The target is a flavodoxin from Gammaproteobacteria, a small flavin-binding electron carrier. Its site consists mainly of a helix near each end of the chain and the neighbouring loops, which mix charged and hydrophobic side chains.

Target sequence: MLKIIFGTESGNAEMAAEDMATALNDSGITATAVAMDTYDVAEIANEEHIILMTSTYGEGELPMTAAPFYESLKASSPDLKGVKFSAFGLGDSTYETYNQAIKSLINLMQDLGAKQVGEPGFHDAALPYAVSDMAVCWASRQFIIAN

We start from a helical minibinder of 71 residues: SESERAIRLAKYRVLNALVKKHIEMREAIEANPNPSPEALAALKALEAEILGYIAENFPGFKPGEDQRRLQ

Here is the predicted structure of the unmutated complex.
């Protein structure tokens, strides 16, 4: 089971994570979207492969639902050797802090020993493309060609 | 709008069906200790078909702008 663990402020990352999960299930990959503020961080060391998805809030900050996830993970500092993850960020390239929140999560996961698989995905609110289209395309390509 | 959503869902349906085929082919190849060159070539051809479909139908998708930083 692939978990798409998302952080959101306004609901866009939730919608994108749900659409991604639907597309993966329709492609034969059992997947579920889980809000970061409901995810039990004590279980993360037991995950084989997760997708982390978050928007960026304010001046590069994690959104409200992602901040407790990040802080709990950093404070407990589990050994994540054996955990693989992929990352997808929602941002706006008109700000210097474009997609800083997902980059902060990537850095923390890697510091704890997790292996990032494939390229990160990004959505840019400054462009006229739907977030769900970018997320679905990224996930589909990820599972075809990435290791 | 409803038209935009219907177009999006139709594109997802096609993409998801192609990805499903790819996963099924890949699993069959991985289960075979000596996969044929034809099976391997068919998987590669399907991969190219999927990437072409994405490029044609989702023009804003730009995978891995920072590919050199993915290590």

The structures and effects on binding described here are all computed, and none is measured. Every mutation is in the binder, and each mutant is built on and compared with the baseline, meaning the best design so far.

Together, R8G, I23M and I50M seem to hurt predicted binding badly. In the starting binder, Arg8 of helix 1 pairs with target Asp133, while Ile23 and, in helix 2, Ile50 rest against target Ile29 and Ile144 respectively. Glycine cannot supply that salt bridge, but the mutant cannot be placed reliably, so the cause stays open.

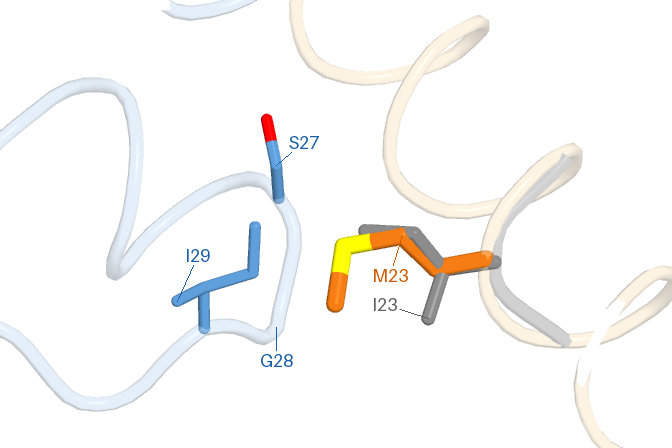
I23M overlaid on the baseline pose, with the old side chain gray, the new one orange, and target Ser27, Gly28 and Ile29 blue. The close-ups each come from a single predicted structure, whose polar contacts are dashed; the text goes by what most predictions agree on, which may be fewer bonds.

Once N16S and E47T are introduced, the predicted interaction strengthens. Binder Asn16 lies against target Ala23, whereas the smaller serine hydrogen-bonds to its backbone. In helix 2, threonine gives up glutamate's contact with target Ile145. Binder Arg5 and Lys11 gain salt bridges to target Asp19 and Asp133, perhaps because helix 1 sits more snugly. Both mutations enter the baseline.

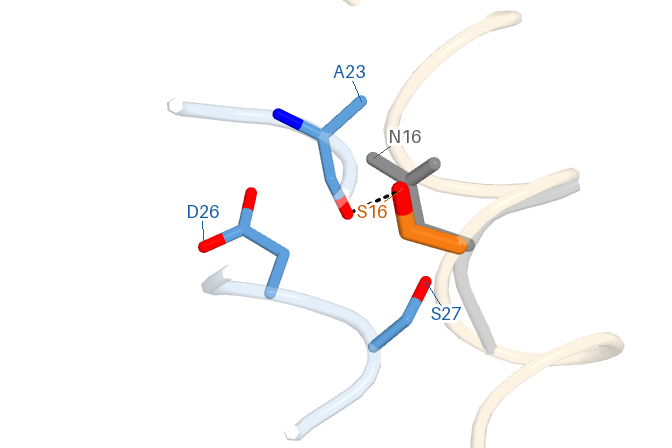
N16S beside target Ala23, Asp26 and Ser27.

Next to the baseline, the mutant with Y12L and F61K is predicted to bind far worse. Binder Tyr12 hydrogen-bonds to target Ser132 and Asp133, and Phe61 in helix 3 covers target Met134, Cys137, Trp138 and Arg141. With both rings gone, no dependable binding arrangement emerges.

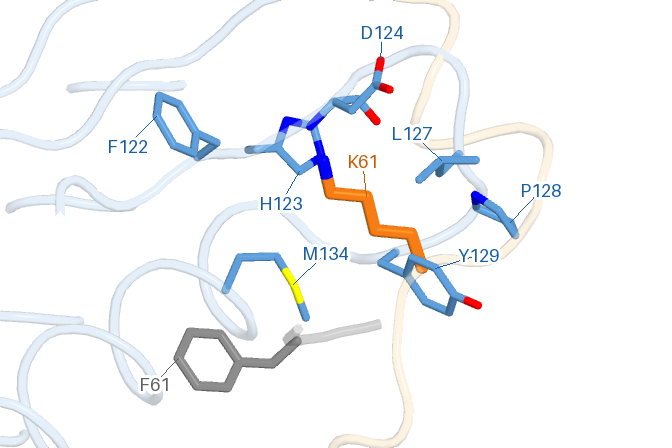
F61K overlaid on the baseline pose, near target Phe122, Tyr129 and Met134.

When you put Y12Q and R69K into the binder, computed affinity falls. Glutamine still hydrogen-bonds to target Ser132 and Asp133, but of tyrosine's broad packing only the contact with target Val136 survives. Lysine drops arginine's contacts with target Tyr98 and Asp124, so either mutation could be responsible.

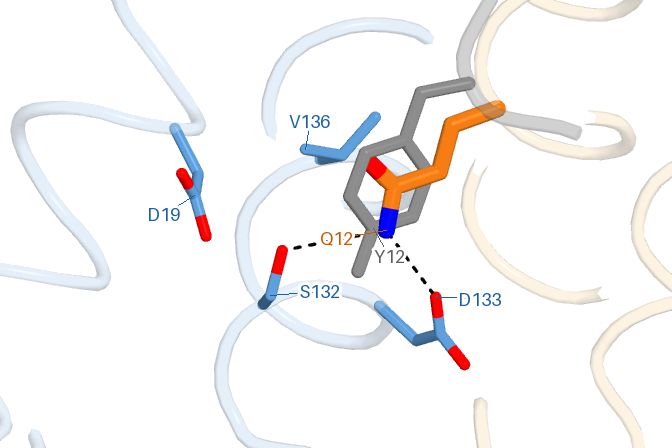
Y12Q beside target Asp19, Ser132, Asp133 and Val136.

The combination of H22Y, P63Q and G64Q seems to help predicted binding. Binder Tyr22 keeps histidine's contact with target Ile144 and adds a hydrogen bond to the Ile145 backbone. In helix 3, Gln63 trades proline's contact with target Arg141 for a hydrogen bond to Tyr129. Gln64 bonds to the backbone of target Phe122, where glycine bonded to Glu119. The binder shifts, and its Glu65 and Arg68 pair with target Arg141 and Glu119. All three mutations join the baseline, their separate contributions unknown.

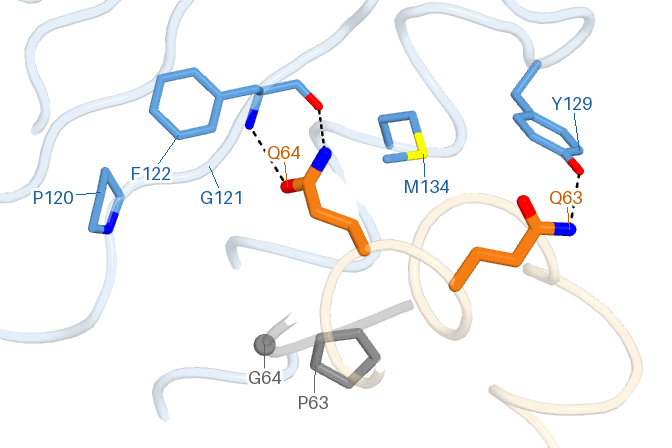
G64Q and P63Q near target Phe122, Tyr129 and Met134, with the old binder overlaid on the new pose.

With Y12L and I23A introduced, the modelled interaction weakens sharply. Leucine cannot make tyrosine's hydrogen bonds and touches only target Val136, and the salt bridges of binder Arg5 and Lys11 disappear. The new alanine meets target Phe143 instead of Ile29. Tyrosine may help hold its charged neighbours in place.

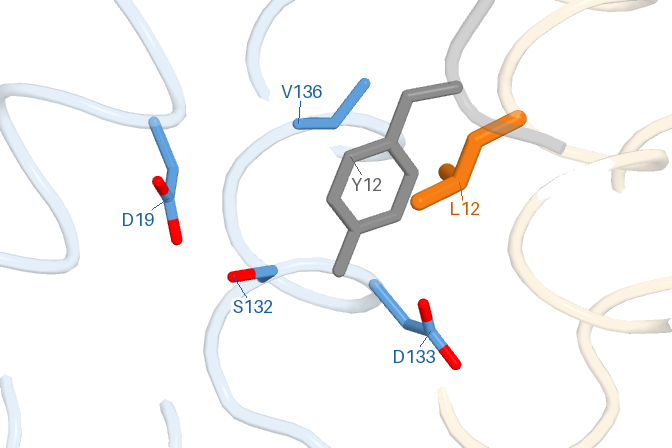
Y12L among target Asp19, Ser132, Asp133 and Val136.

Compared with the baseline, the R5Y, S16Y and G60I mutant is expected to bind much worse. Its placement is uncertain. Tyrosine removes the charge that binder Arg5 offers target Asp19, and bulky replacements for binder Ser16 and Gly60 may crowd the interface.

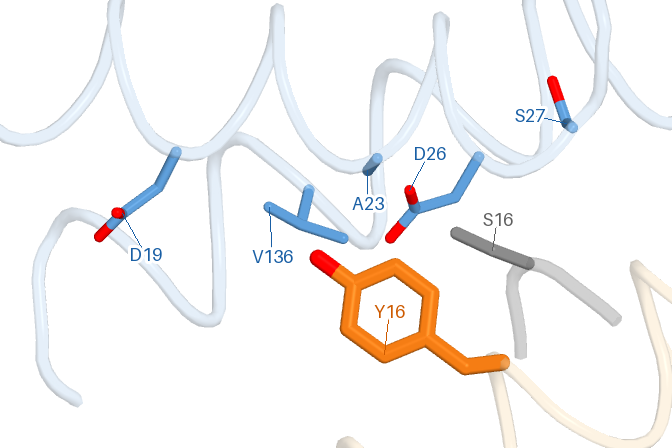
S16Y near target Ala23, Asp26 and Ser27.

Put S16N, K20R and T47E into the binder, and predicted affinity falls. Binder positions 16 and 47 return to their starting residues, and the hydrogen bond to the target's Ala23 backbone goes. Binder Arg20 keeps lysine's contact with target Ser27 and adds a bond to the Asp26 backbone, apparently without compensating.

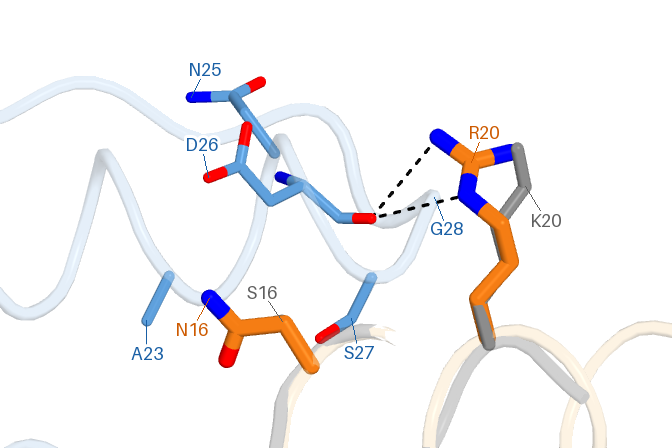
S16N and K20R beside target Ala23, Asp26 and Ser27.

G60N with Q63R appears to hurt computed binding greatly. Asparagine presses on target Tyr129, which glycine only grazes, while arginine loses glutamine's hydrogen bond to that tyrosine. Binder Gln64 also stops packing against target Phe122, suggesting that this stretch of helix 3 needs a precise fit.

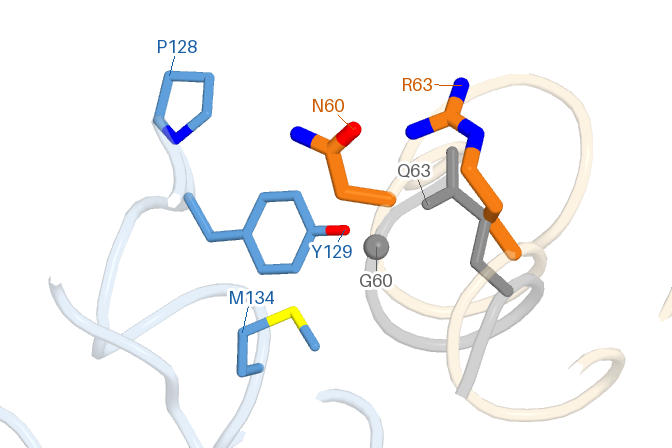
G60N and Q63R beside target Pro128, Tyr129 and Met134.

Once R8H and F61Y are introduced, the predicted interaction persists essentially unaltered. Histidine stays against target Asp133 and adds a hydrogen bond to it. Tyrosine covers the same target residues as phenylalanine, probably because the ring is preserved. The baseline keeps Arg8 and Phe61.

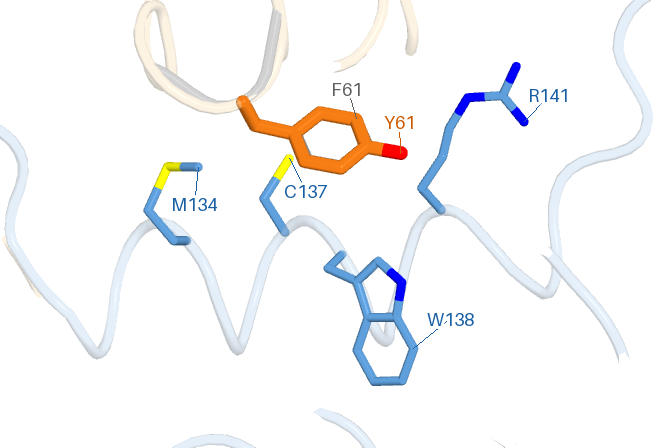
F61Y against target Met134, Cys137, Trp138 and Arg141.

Next to the baseline, the V19I, I23Y and F61E mutant is modelled as binding far worse. The helix 1 replacements keep their predecessors' contacts. Glutamate forms a salt bridge with target Arg141 but abandons Met134 and Trp138. A charge pair is plausibly a poor exchange for covering a hydrophobic patch, although contacts elsewhere are lost too.

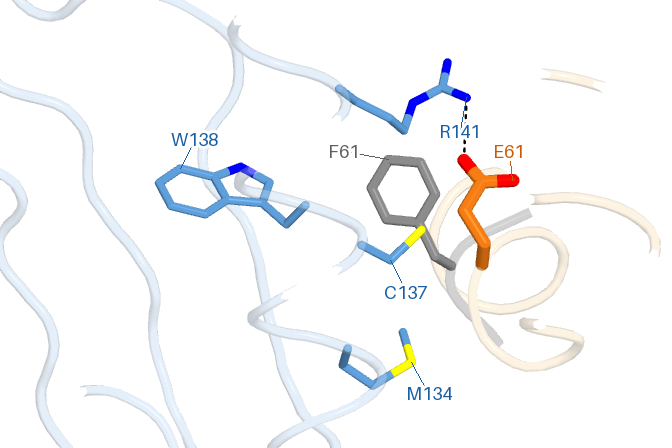
F61E with target Met134, Cys137, Trp138 and Arg141.

When you put I50M and F61M into the binder, expected affinity drops. Binder Met50 loses isoleucine's hold on target Ile144, and binder Met61 reaches target Cys137 and Trp138 but misses Met134 and Arg141. Methionine is hydrophobic but flexible, so shape may matter as well as greasiness.

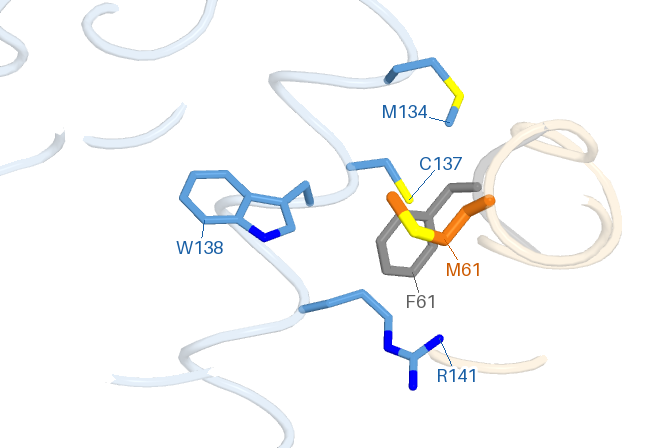
F61M near target Met134, Cys137, Trp138 and Arg141.

Y22F with E65Q seems to do large harm to predicted binding. Phenylalanine still rests on target Ile144 but lacks the hydroxyl that bonds to the Ile145 backbone. Neutral glutamine gives up the salt bridge to target Arg141. Both mutations look conservative, yet each removes a specific polar link.

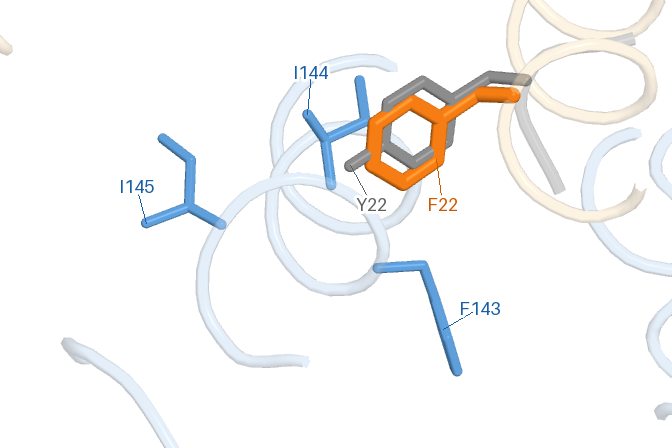
Y22F beside target Phe143, Ile144 and Ile145.

After Y12L and F61I are introduced, the computed interaction weakens greatly. Leucine again touches only target Val136, and binder Arg5 and Lys11 again lose their salt bridges. Isoleucine retains target Met134 and Cys137 but not Trp138 or Arg141. Branched side chains apparently cannot span what the rings do.

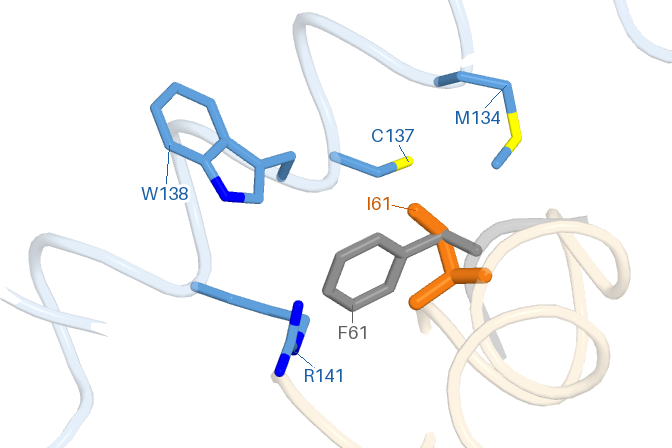
F61I beside target Met134, Cys137, Trp138 and Arg141.

Against the baseline, the Y12K and G60L mutant is predicted to bind far worse. Lysine might seem suited to target Asp19 and Asp133, but it lacks tyrosine's flat packing surface, and leucine adds bulk near target Tyr129. Without a trustworthy model of the complex, both explanations are tentative.

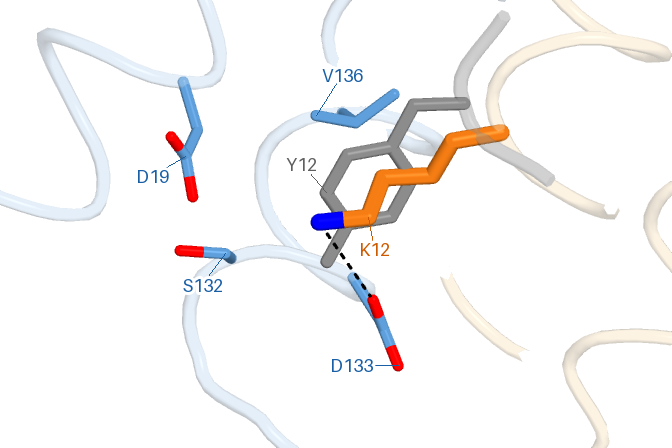
Y12K near target Asp19, Ser132, Asp133 and Val136.

Put R26K and G60D into the binder, and modelled affinity falls steeply. Binder Arg26 hydrogen-bonds to the backbone of target Phe143 and leans on Ile145, whereas lysine contacts target Asn147 instead. Aspartate brings a charge against target Tyr129, where there may be little room for a side chain.

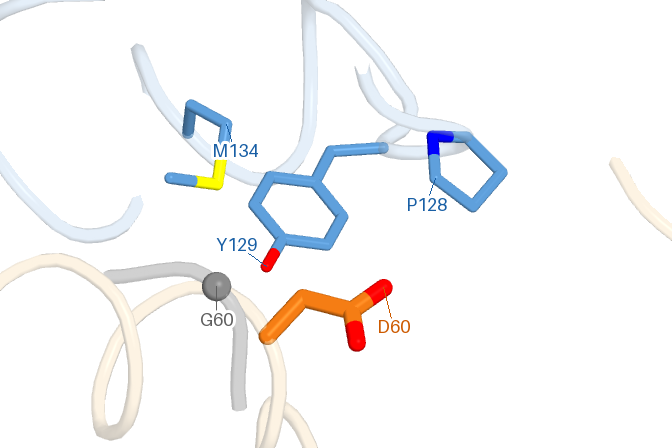
G60D beside target Pro128, Tyr129 and Met134.

L15I, S16D and Q63H together appear to hurt predicted binding severely. In the baseline, Leu15 touches target Ser140, Ser16 lies against target Asp26, and Gln63 bonds to target Tyr129. The new aspartate might be repelled by target Asp26, but there is no reliable pose to confirm it.

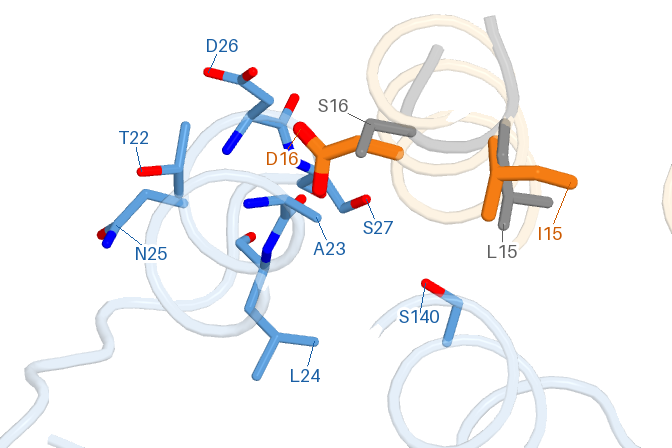
S16D and L15I overlaid on the baseline pose, near target Ala23, Asp26, Ser27 and Ser140.

Once S16N, L51M and Q64G are introduced, the predicted interaction becomes much weaker. Methionine preserves leucine's contact with target Arg141, but asparagine and glycine give up the hydrogen bonds to the backbones of target Ala23 and Phe122. The binder shifts and its Gln63 no longer bonds to target Tyr129, so the adjacent glutamines may work together.

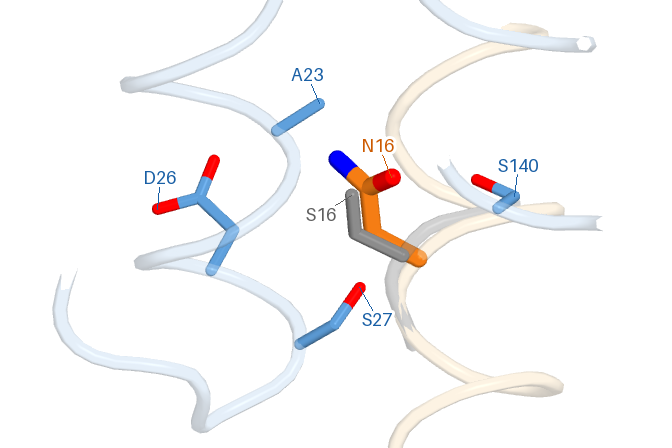
S16N near target Ala23, Asp26, Ser27 and Ser140.

Relative to the baseline, the K11E, Q63I and R69K mutant is expected to bind far worse. Glutamate reverses the charge facing target Asp133, and isoleucine cannot hydrogen-bond to target Tyr129. Lysine retains the positive charge that binder Arg69 holds near target Arg141. No convincing complex is predicted, so the blame cannot be divided.

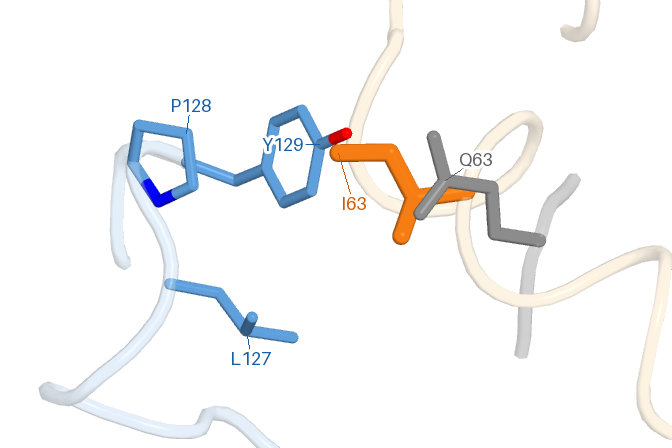
Q63I overlaid on the baseline pose, near target Leu127, Pro128 and Tyr129.

The best design overall carries N16S, H22Y, E47T, P63Q and G64Q. Its interface is confidently modelled, and it is predicted to bind far better than the starting binder.

Final sequence: SESERAIRLAKYRVLSALVKKYIEMREAIEANPNPSPEALAALKALTAEILGYIAENFPGFKQQEDQRRLQ

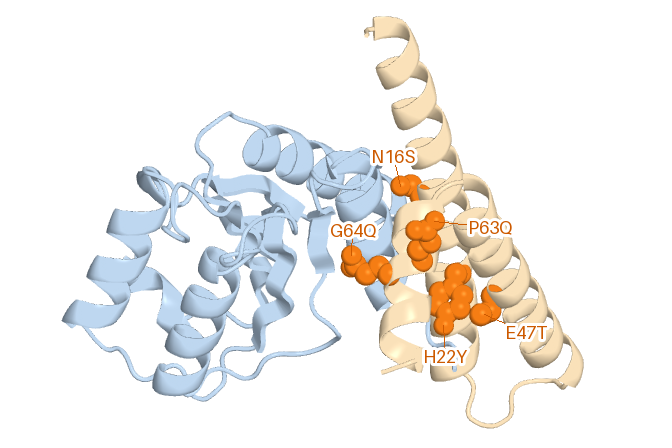
The final complex, with the target pale blue, the binder pale orange and side chains that differ from the start as orange spheres.

What does this target want? Since the mutations come in groups, preferences at single positions are inferences. The predictions favor two aromatic anchors on the binder: Tyr12, which both packs and hydrogen-bonds around target Asp133, and phenylalanine or tyrosine at position 61, spanning target Met134, Cys137, Trp138 and Arg141.

Around these, they favor side chains that hydrogen-bond to the target's backbone: a small Ser16, along with Tyr22, Arg26 and Gln64. Binder Gln63 suits target Tyr129, and binder Ile50 gives hydrophobic cover to target Ile144. Complementary charges complete the modelled interface, with binder Arg5, Lys11 and Arg68 facing target acids and binder Glu65 facing target Arg141.

In the binder, the predictions argue against non-aromatic residues at 12 or 61, anything larger than serine at 16 or glycine at 60, and substitutions, however conservative, that remove a hydrogen-bonding group or a paired charge.